The target was the sulfur carrier subunit of molybdopterin synthase from hard ticks (Ixodidae). The site lay mainly on a helical surface, together with the neighbouring N-terminus and nearby strand and loop residues.

Target sequence: MPGWLSVRLLLFANARELAGTSEASLIVPAVLRDVDELKQIIFAAHPKLATLEHSAVIAVNESYIEPGVEVTLRQGDEVAFIPAISGG

Starting nanobody (VHH): QVQLVETGGGLVQAGGSLRLSCVASGGTFIPLGMGWFRQAPGKERDFVAGINWDEGSAYYQDSVKGRFTISRDNAKNTVYLQMNSLKPEDTAVYYCKAYPVPVDDPYRFRVVWGRGTLVTVSS

Co-folded model of the target and the binder:
């Protein structure tokens, strides 16, 4: 897709089990309105991860992405999908 | 604007089958994937089945695996959900979800949901 780039998706904890891999290539736009759009692209590629939508956090190059903040990505960035462990 | 229309819902007895269709129309886009979610009364919308558009791989919630089959027709921009061996707990509104990328604005990703189609499974 023109204007899209490749990032390295890292999958942790039960996200790894649901996706069947610990890492994958992910094609993303360079700019996203917020972290929730990035999650939706991840779910398009790995649909079972949608069950973790409300509990997972995203880090790009080891920096957590705040909700509501525009996300800028570069070729080869590392995108970590980190499920929270729920106590209840 | 991309729109999704689900069809094929209805009332069916337990053990029966239904086939849902979801047609995507409006605008020019490249889908990343499409899938089905369902919402039973008083519950949150849950994943049912999805298809990765590039690989064509199908994914299923454990509770429907072996009973439901997702498939696609690229020429018609349509995804199907074949539901066999239906149970009363499958009763829900079924929603189609798409991940289109608009060709005229590839930097603007947007999730689209259909309006839903009701499936009722009686005992």
């Amino acid at each position: 897709m023109p204007g899209w780039l490749s990032v390295r998706l890292l999958l942790f904890a039960n996200a790894r089990e649901l996706a069947g891999t610990s890492e994958a290539s992910l094609i993303v736009p360079a700019v996203l309105r917020d972290v929730d759009e990035l999650k939706q692209i991840i779910f398009a590629a790995h649909p079972k991860l949608a069950t973790l939508e409300h509990s997972a956090v995203i880090a790009v190059n080891e920096s957590y992405i705040e909700p509501g903040v525009e996300v800028t990505l570069r070729q080869g960035d590392e995108v970590a999908f980190i499920p929270a462990i729920s106590g209840g | 604007q991309v729109q999704l229309v689900e069809t094929g819902g209805g009332l069916v007895q337990a053990g029966g089958s239904l086939r849902l269709s979801c047609v995507a129309s409006g605008g020019t886009f490249i889908p990343l994937g499409m899938g089905w979610f369902r919402q039973a009364p008083g519950k949150e919308r849950d994943f049912v089945a999805g298809i990765n558009w590039d690989e064509g791989s199908a994914y299923y919630q454990d509770s429907v695996k072996g009973r439901f089959t997702i498939s696609r027709d690229n020429a018609k921009n349509t995804v199907y959900l074949q539901m066999n061996s239906l149970k009363p707990e499958d009763t829900a509104v079924y929603y189609c979800k798409a991940y289109p990328v608009p060709v005229d604005d590839p930097y603007r990703f947007r999730v689209v949901w259909g309006r839903g189609t009701l499936v009722t499974v009686s005992s």

Structures and binding outcomes alike were predicted from models, not measured. Numbering runs sequentially along each chain rather than by an antibody scheme. Each mutant was built on the template, the best design up to that point.

The first mutant carried I30R and L32P in CDR1, where I30 grazed target M1 and L32 rested against target W4 and I41. Relative to the starting template, the pair was predicted to be detrimental to binding. The nanobody could not be placed reliably, perhaps because a charge and a proline suited this hydrophobic patch poorly.

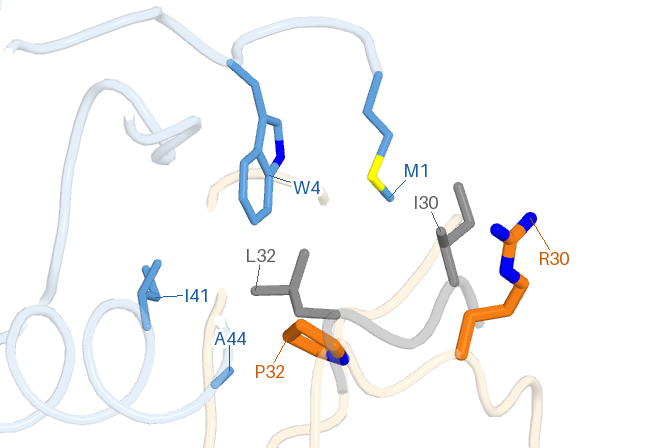
I30R and L32P are shown near target M1, W4, I41 and A44, with old side chains gray, new ones orange and target residues blue. Throughout, dashed lines are the polar contacts of just the one model drawn; the text counts only contacts that most of the models share.

Next came D54R and E55D in CDR2, with R110V in CDR3. Neither acidic residue had a stable contact, while R110 lay close to target R33. The computed call was better, and this became the template. R54 now lay against target I27, V110 made no lasting contact, and binder F109 reached target E37. Either added packing or reduced charge repulsion could have helped.

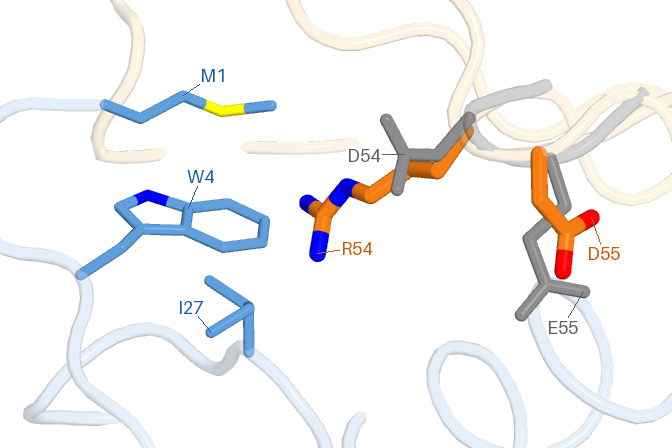
D54R and E55D are shown with target M1, W4 and I27.

D104E lengthened a CDR3 side chain that had no regular partner on the target. It was predicted to be strongly favorable for binding and was kept. E104 found no partner either, so the contacts did not explain the gain.

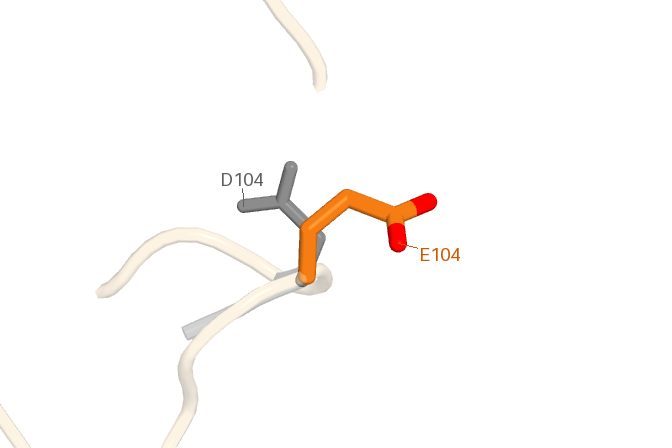
D104E is shown with no target residue near enough to draw.

P100L and P106D replaced two CDR3 prolines. P100 had no persistent contact, whereas P106 leaned on target P2 and made a backbone hydrogen bond to W4. In modelled binding this mutant outperformed the template and replaced it. Neither new residue engaged the target, but binder I30 and Y107 settled against target M1, Y107 left target G3, and framework F47 met target T51. Removing the prolines may have let the interface readjust.

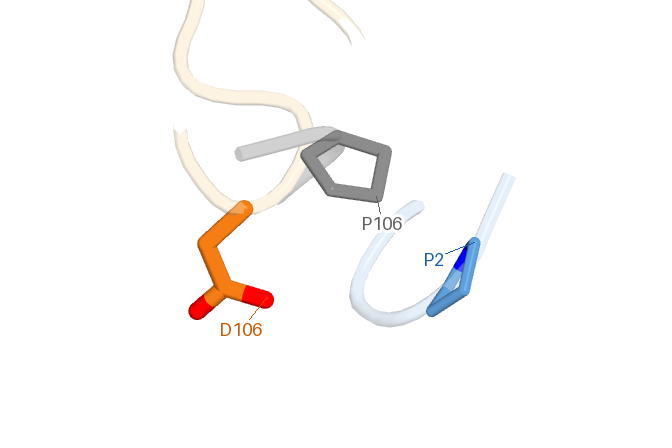
P106D is shown beside target P2.

P102L removed another CDR3 proline without a steady contact. It was predicted to benefit binding relative to the template and was carried forward. L102 also stayed clear of the target, so any effect was presumably indirect, through loop shape.

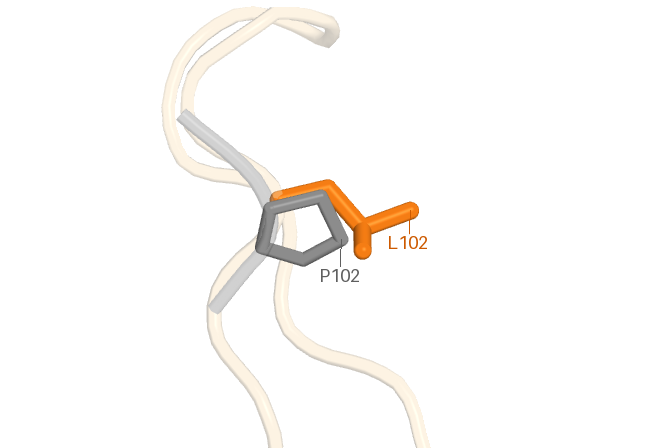
P102L is shown with no target residue within drawing range.

In CDR1, L32I altered the leucine lying on target W4, and G33Y enlarged a glycine that brushed target A44. The computed call was far worse. No dependable pose emerged. Tyrosine may have crowded the helix, though the isoleucine could have contributed.

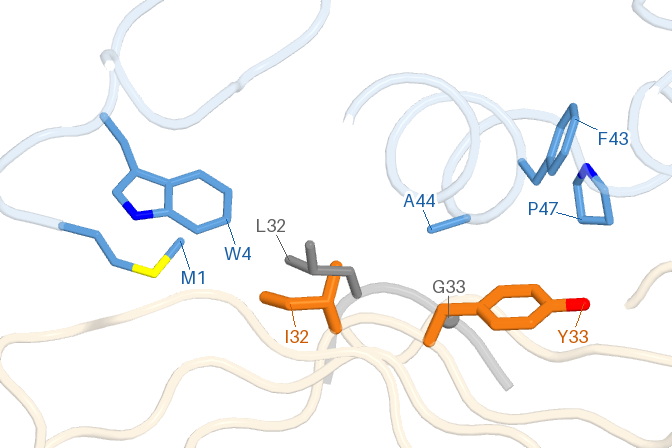
L32I and G33Y are shown with target M1, W4, F43, A44 and P47.

Y99I and R108D changed a CDR3 tyrosine spanning target Q40, F43 and A44, and an arginine near target R33. Together they were predicted to be unfavorable for binding. D108 formed a salt bridge with R33, but I99 held only A44, and binder F109 traded Q40 for the target's P29 and L32. The lost packing apparently outweighed the new charge pair.

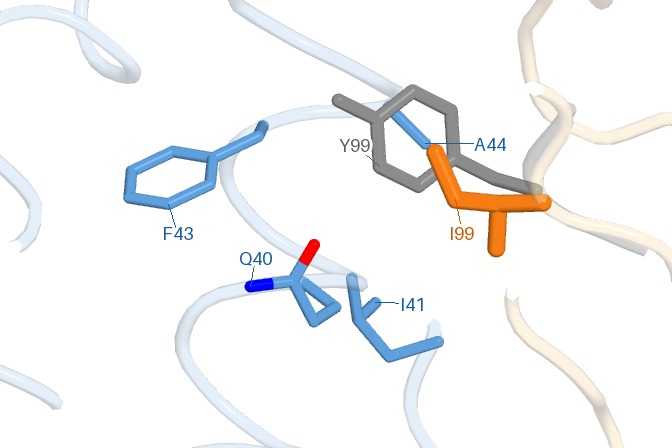
Y99I is shown against target Q40, I41, F43 and A44.

I51L reshaped a CDR2 residue that only skimmed target A44 and P47. Its modelled binding roughly paralleled the template's, and it was not adopted. Leucine made the same glancing contacts, suggesting that branching mattered little here.

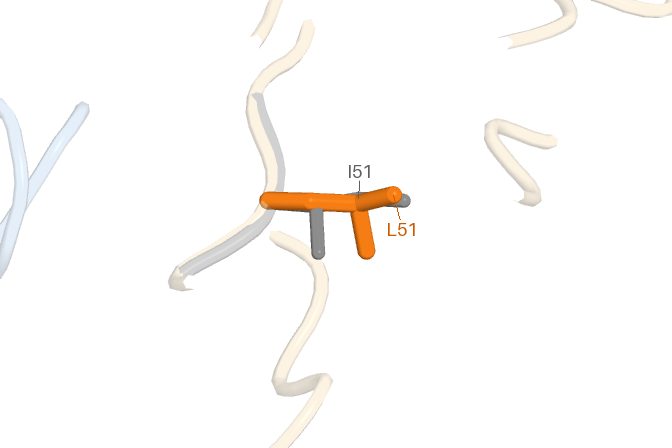
I51L is shown with no target residue close enough to include.

The following mutant combined Y59F, R108S and F109Y. Y59 in CDR2 rested on target P47 and K48, R108 faced target R33, and F109 nestled among target W4, E37, Q40 and I41. The combination was predicted to be highly detrimental relative to the template. It gave no trustworthy pose. An extra hydroxyl in the snug space around F109 was one possible cause, but the mutations were not separated.

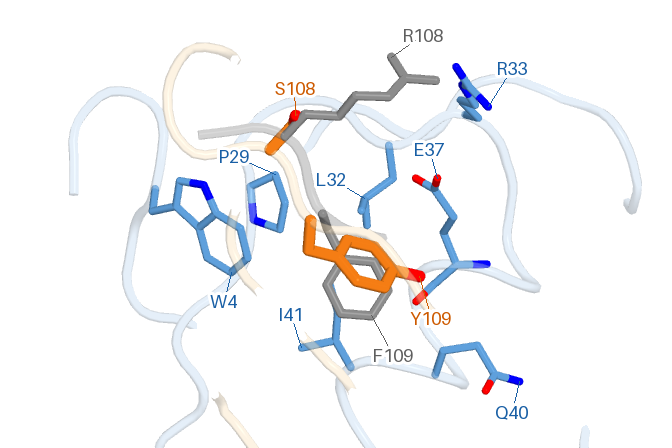
F109Y and R108S, laid onto the template's pose, are shown with target W4, P29, L32, R33, E37, Q40 and I41.

Y99N, on its own, replaced the ring covering target Q40, F43 and A44. The computed call was far worse. Asparagine retained only A44, probably being too short and polar to cover that helical face.

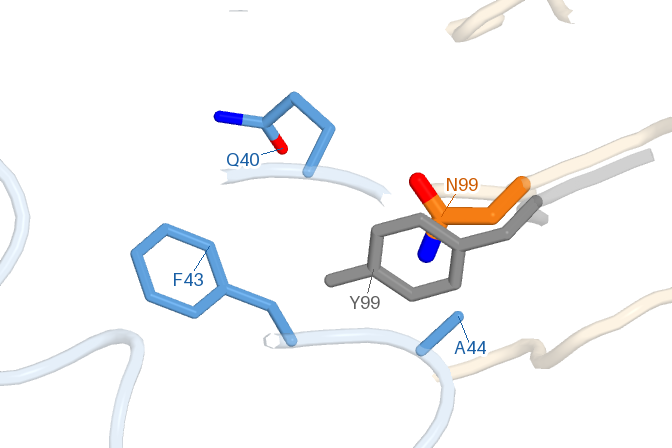
Y99N is shown with target Q40, F43 and A44.

Y99M put a flexible hydrophobic chain in place of the same ring. It was predicted to be unfavorable for binding. Methionine reached target Q40 and A44 but missed F43. Binder F47 slid from target P47 and K48 to A50, which binder F37 lost, while binder N52 picked up P47. Greater length and hydrophobicity seemed to substitute only partly for the ring.

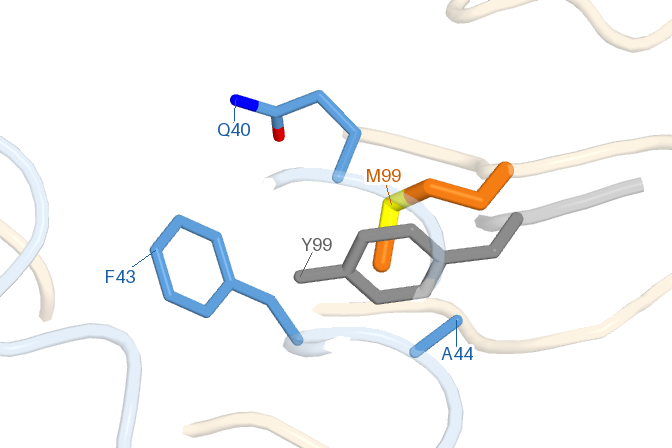
Y99M is shown with target Q40, F43 and A44.

Y59R and Y107L replaced two tyrosines. Y59 lay on target P47 and K48, while Y107 in CDR3 covered target M1 and P2 and made a backbone hydrogen bond to W4. In modelled binding, the mutant fell far below the template. The pose shifted, leaving R59 just brushing target A19, L107 grazing target P2 and W4, and binder F109 detached from W4. One or both rings probably helped seat the nanobody.

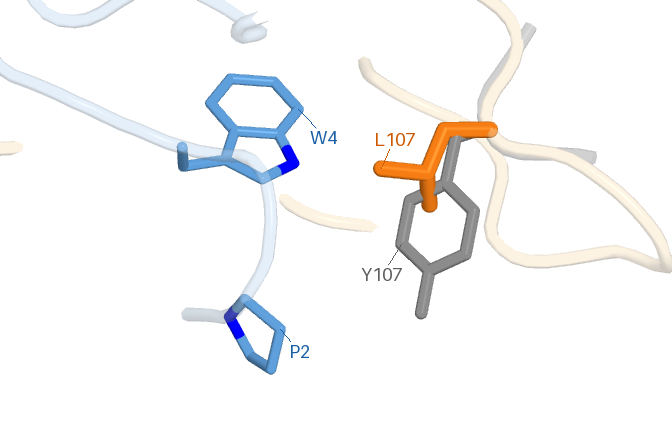
Y107L is shown near target P2 and W4, with the old binder laid onto the new pose.

Y59F and Y107F removed only the hydroxyls from those same tyrosines. Relative to the template this was predicted to be about neutral, so the tyrosines stayed. Both phenylalanines preserved the contacts, including the backbone hydrogen bond, suggesting that the hydroxyls were dispensable.

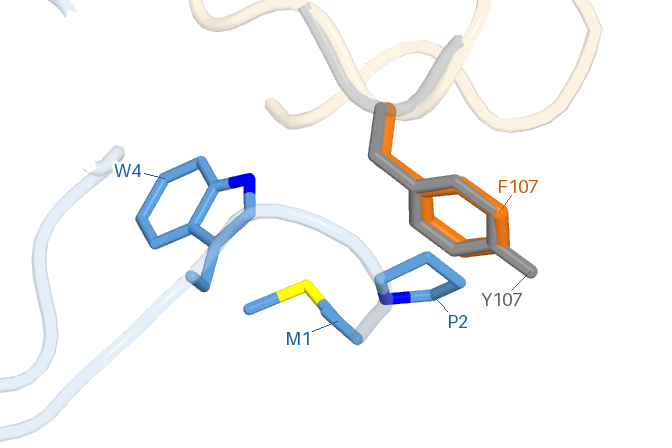
Y107F is shown with target M1, P2 and W4.

L32F and Y99I changed the binder's leucine on target W4 and its tyrosine on target Q40, F43 and A44. The computed call was far worse. F32 kept W4 and added target M1, while I99 again held only A44. The missing ring at 99 was a likely cause, although the bulkier F32 may also have cost something.

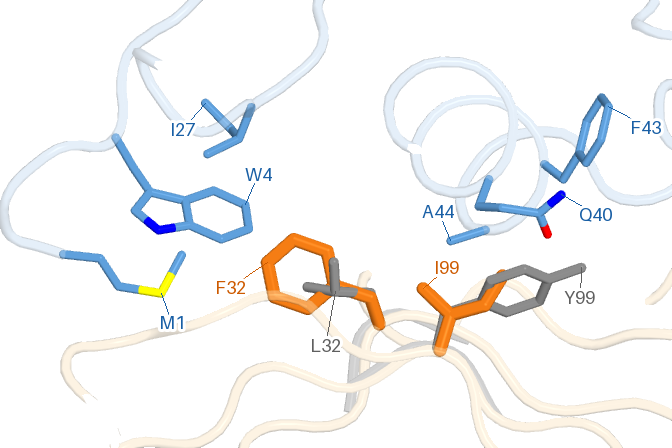
Y99I and L32F are shown with target M1, W4, I27, Q40, F43 and A44.

G33Q and Y107L altered the glycine beside target A44 and the tyrosine over the target's N-terminus. They were predicted to be strongly unfavorable for binding. Q33 hydrogen-bonded to the backbone of target F43 and A44 and pressed against A44 and P47, and L107 kept the tyrosine's contacts. However, binder I30 lost target M1, binder L32 lost target W4, and binder N52 lost its hydrogen bond to the target's A45 backbone. Making room for glutamine may have pushed its neighbours away.

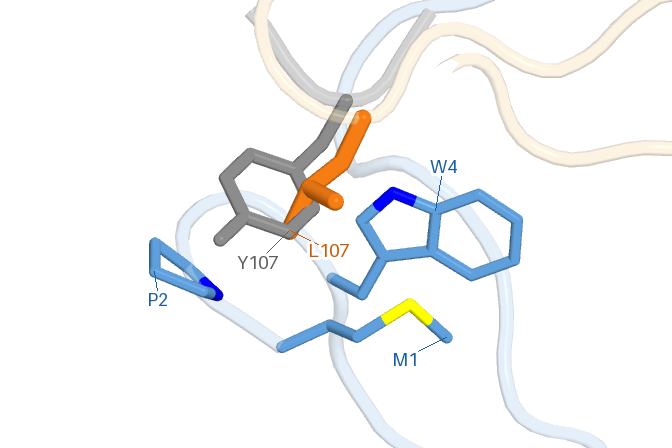
Y107L is shown with target M1, P2 and W4.

R108T removed the binder's positive charge near target R33. Predicted binding roughly matched that of the template, which was retained. Threonine made no stable contact, and the repulsion it relieved was apparently minor.

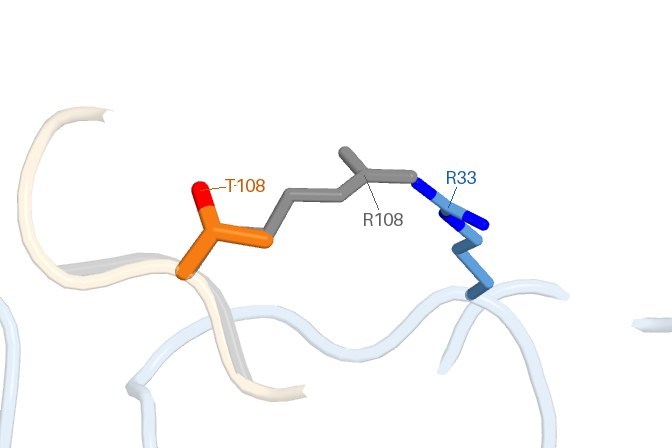
R108T is shown beside target R33.

The best design overall was the fifth mutant, carrying D54R, E55D, P100L, P102L, D104E, P106D and R110V. Its interface was modelled with confidence, and its predicted binding was far better than the starting nanobody's.

Final sequence: QVQLVETGGGLVQAGGSLRLSCVASGGTFIPLGMGWFRQAPGKERDFVAGINWRDGSAYYQDSVKGRFTISRDNAKNTVYLQMNSLKPEDTAVYYCKAYLVLVEDDYRFVVVWGRGTLVTVSS

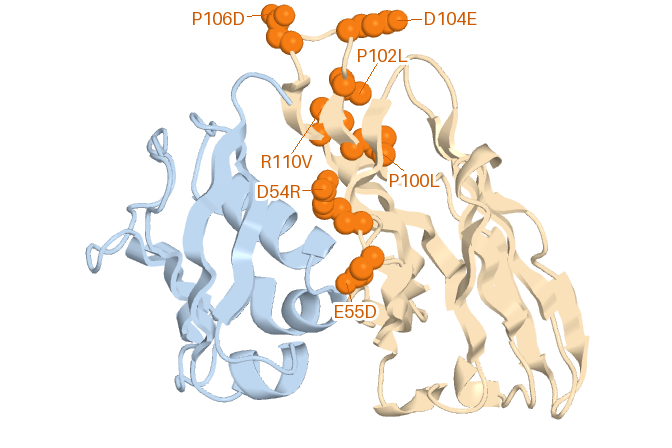
The final complex is shown with the target pale blue, the binder pale orange and side chains that differ from the start as orange spheres.

For this target, the predictions favored aromatic side chains spread across the helical surface and N-terminus. Binder Y99 was the clearest case, since every replacement lost target F43 and fared worse. Positions 59 and 107 accepted tyrosine or phenylalanine, and F109 bridged target W4 and the helix. CDR1 did best with I30, L32 and a glycine at 33, although these were changed only in combinations. Framework F37 and F47 added packing, while binder N52, D62 and K97 made polar links to target A45, K48 and Q40, respectively; none of these was varied.

The predicted gains came from around this core, in mutants that replaced CDR3 prolines or changed peripheral charged residues. The models favored refining those positions while avoiding non-aromatic residues at 59, 99 and 107, bulk at 33, and new salt bridges or hydrogen bonds that came at the expense of existing packing.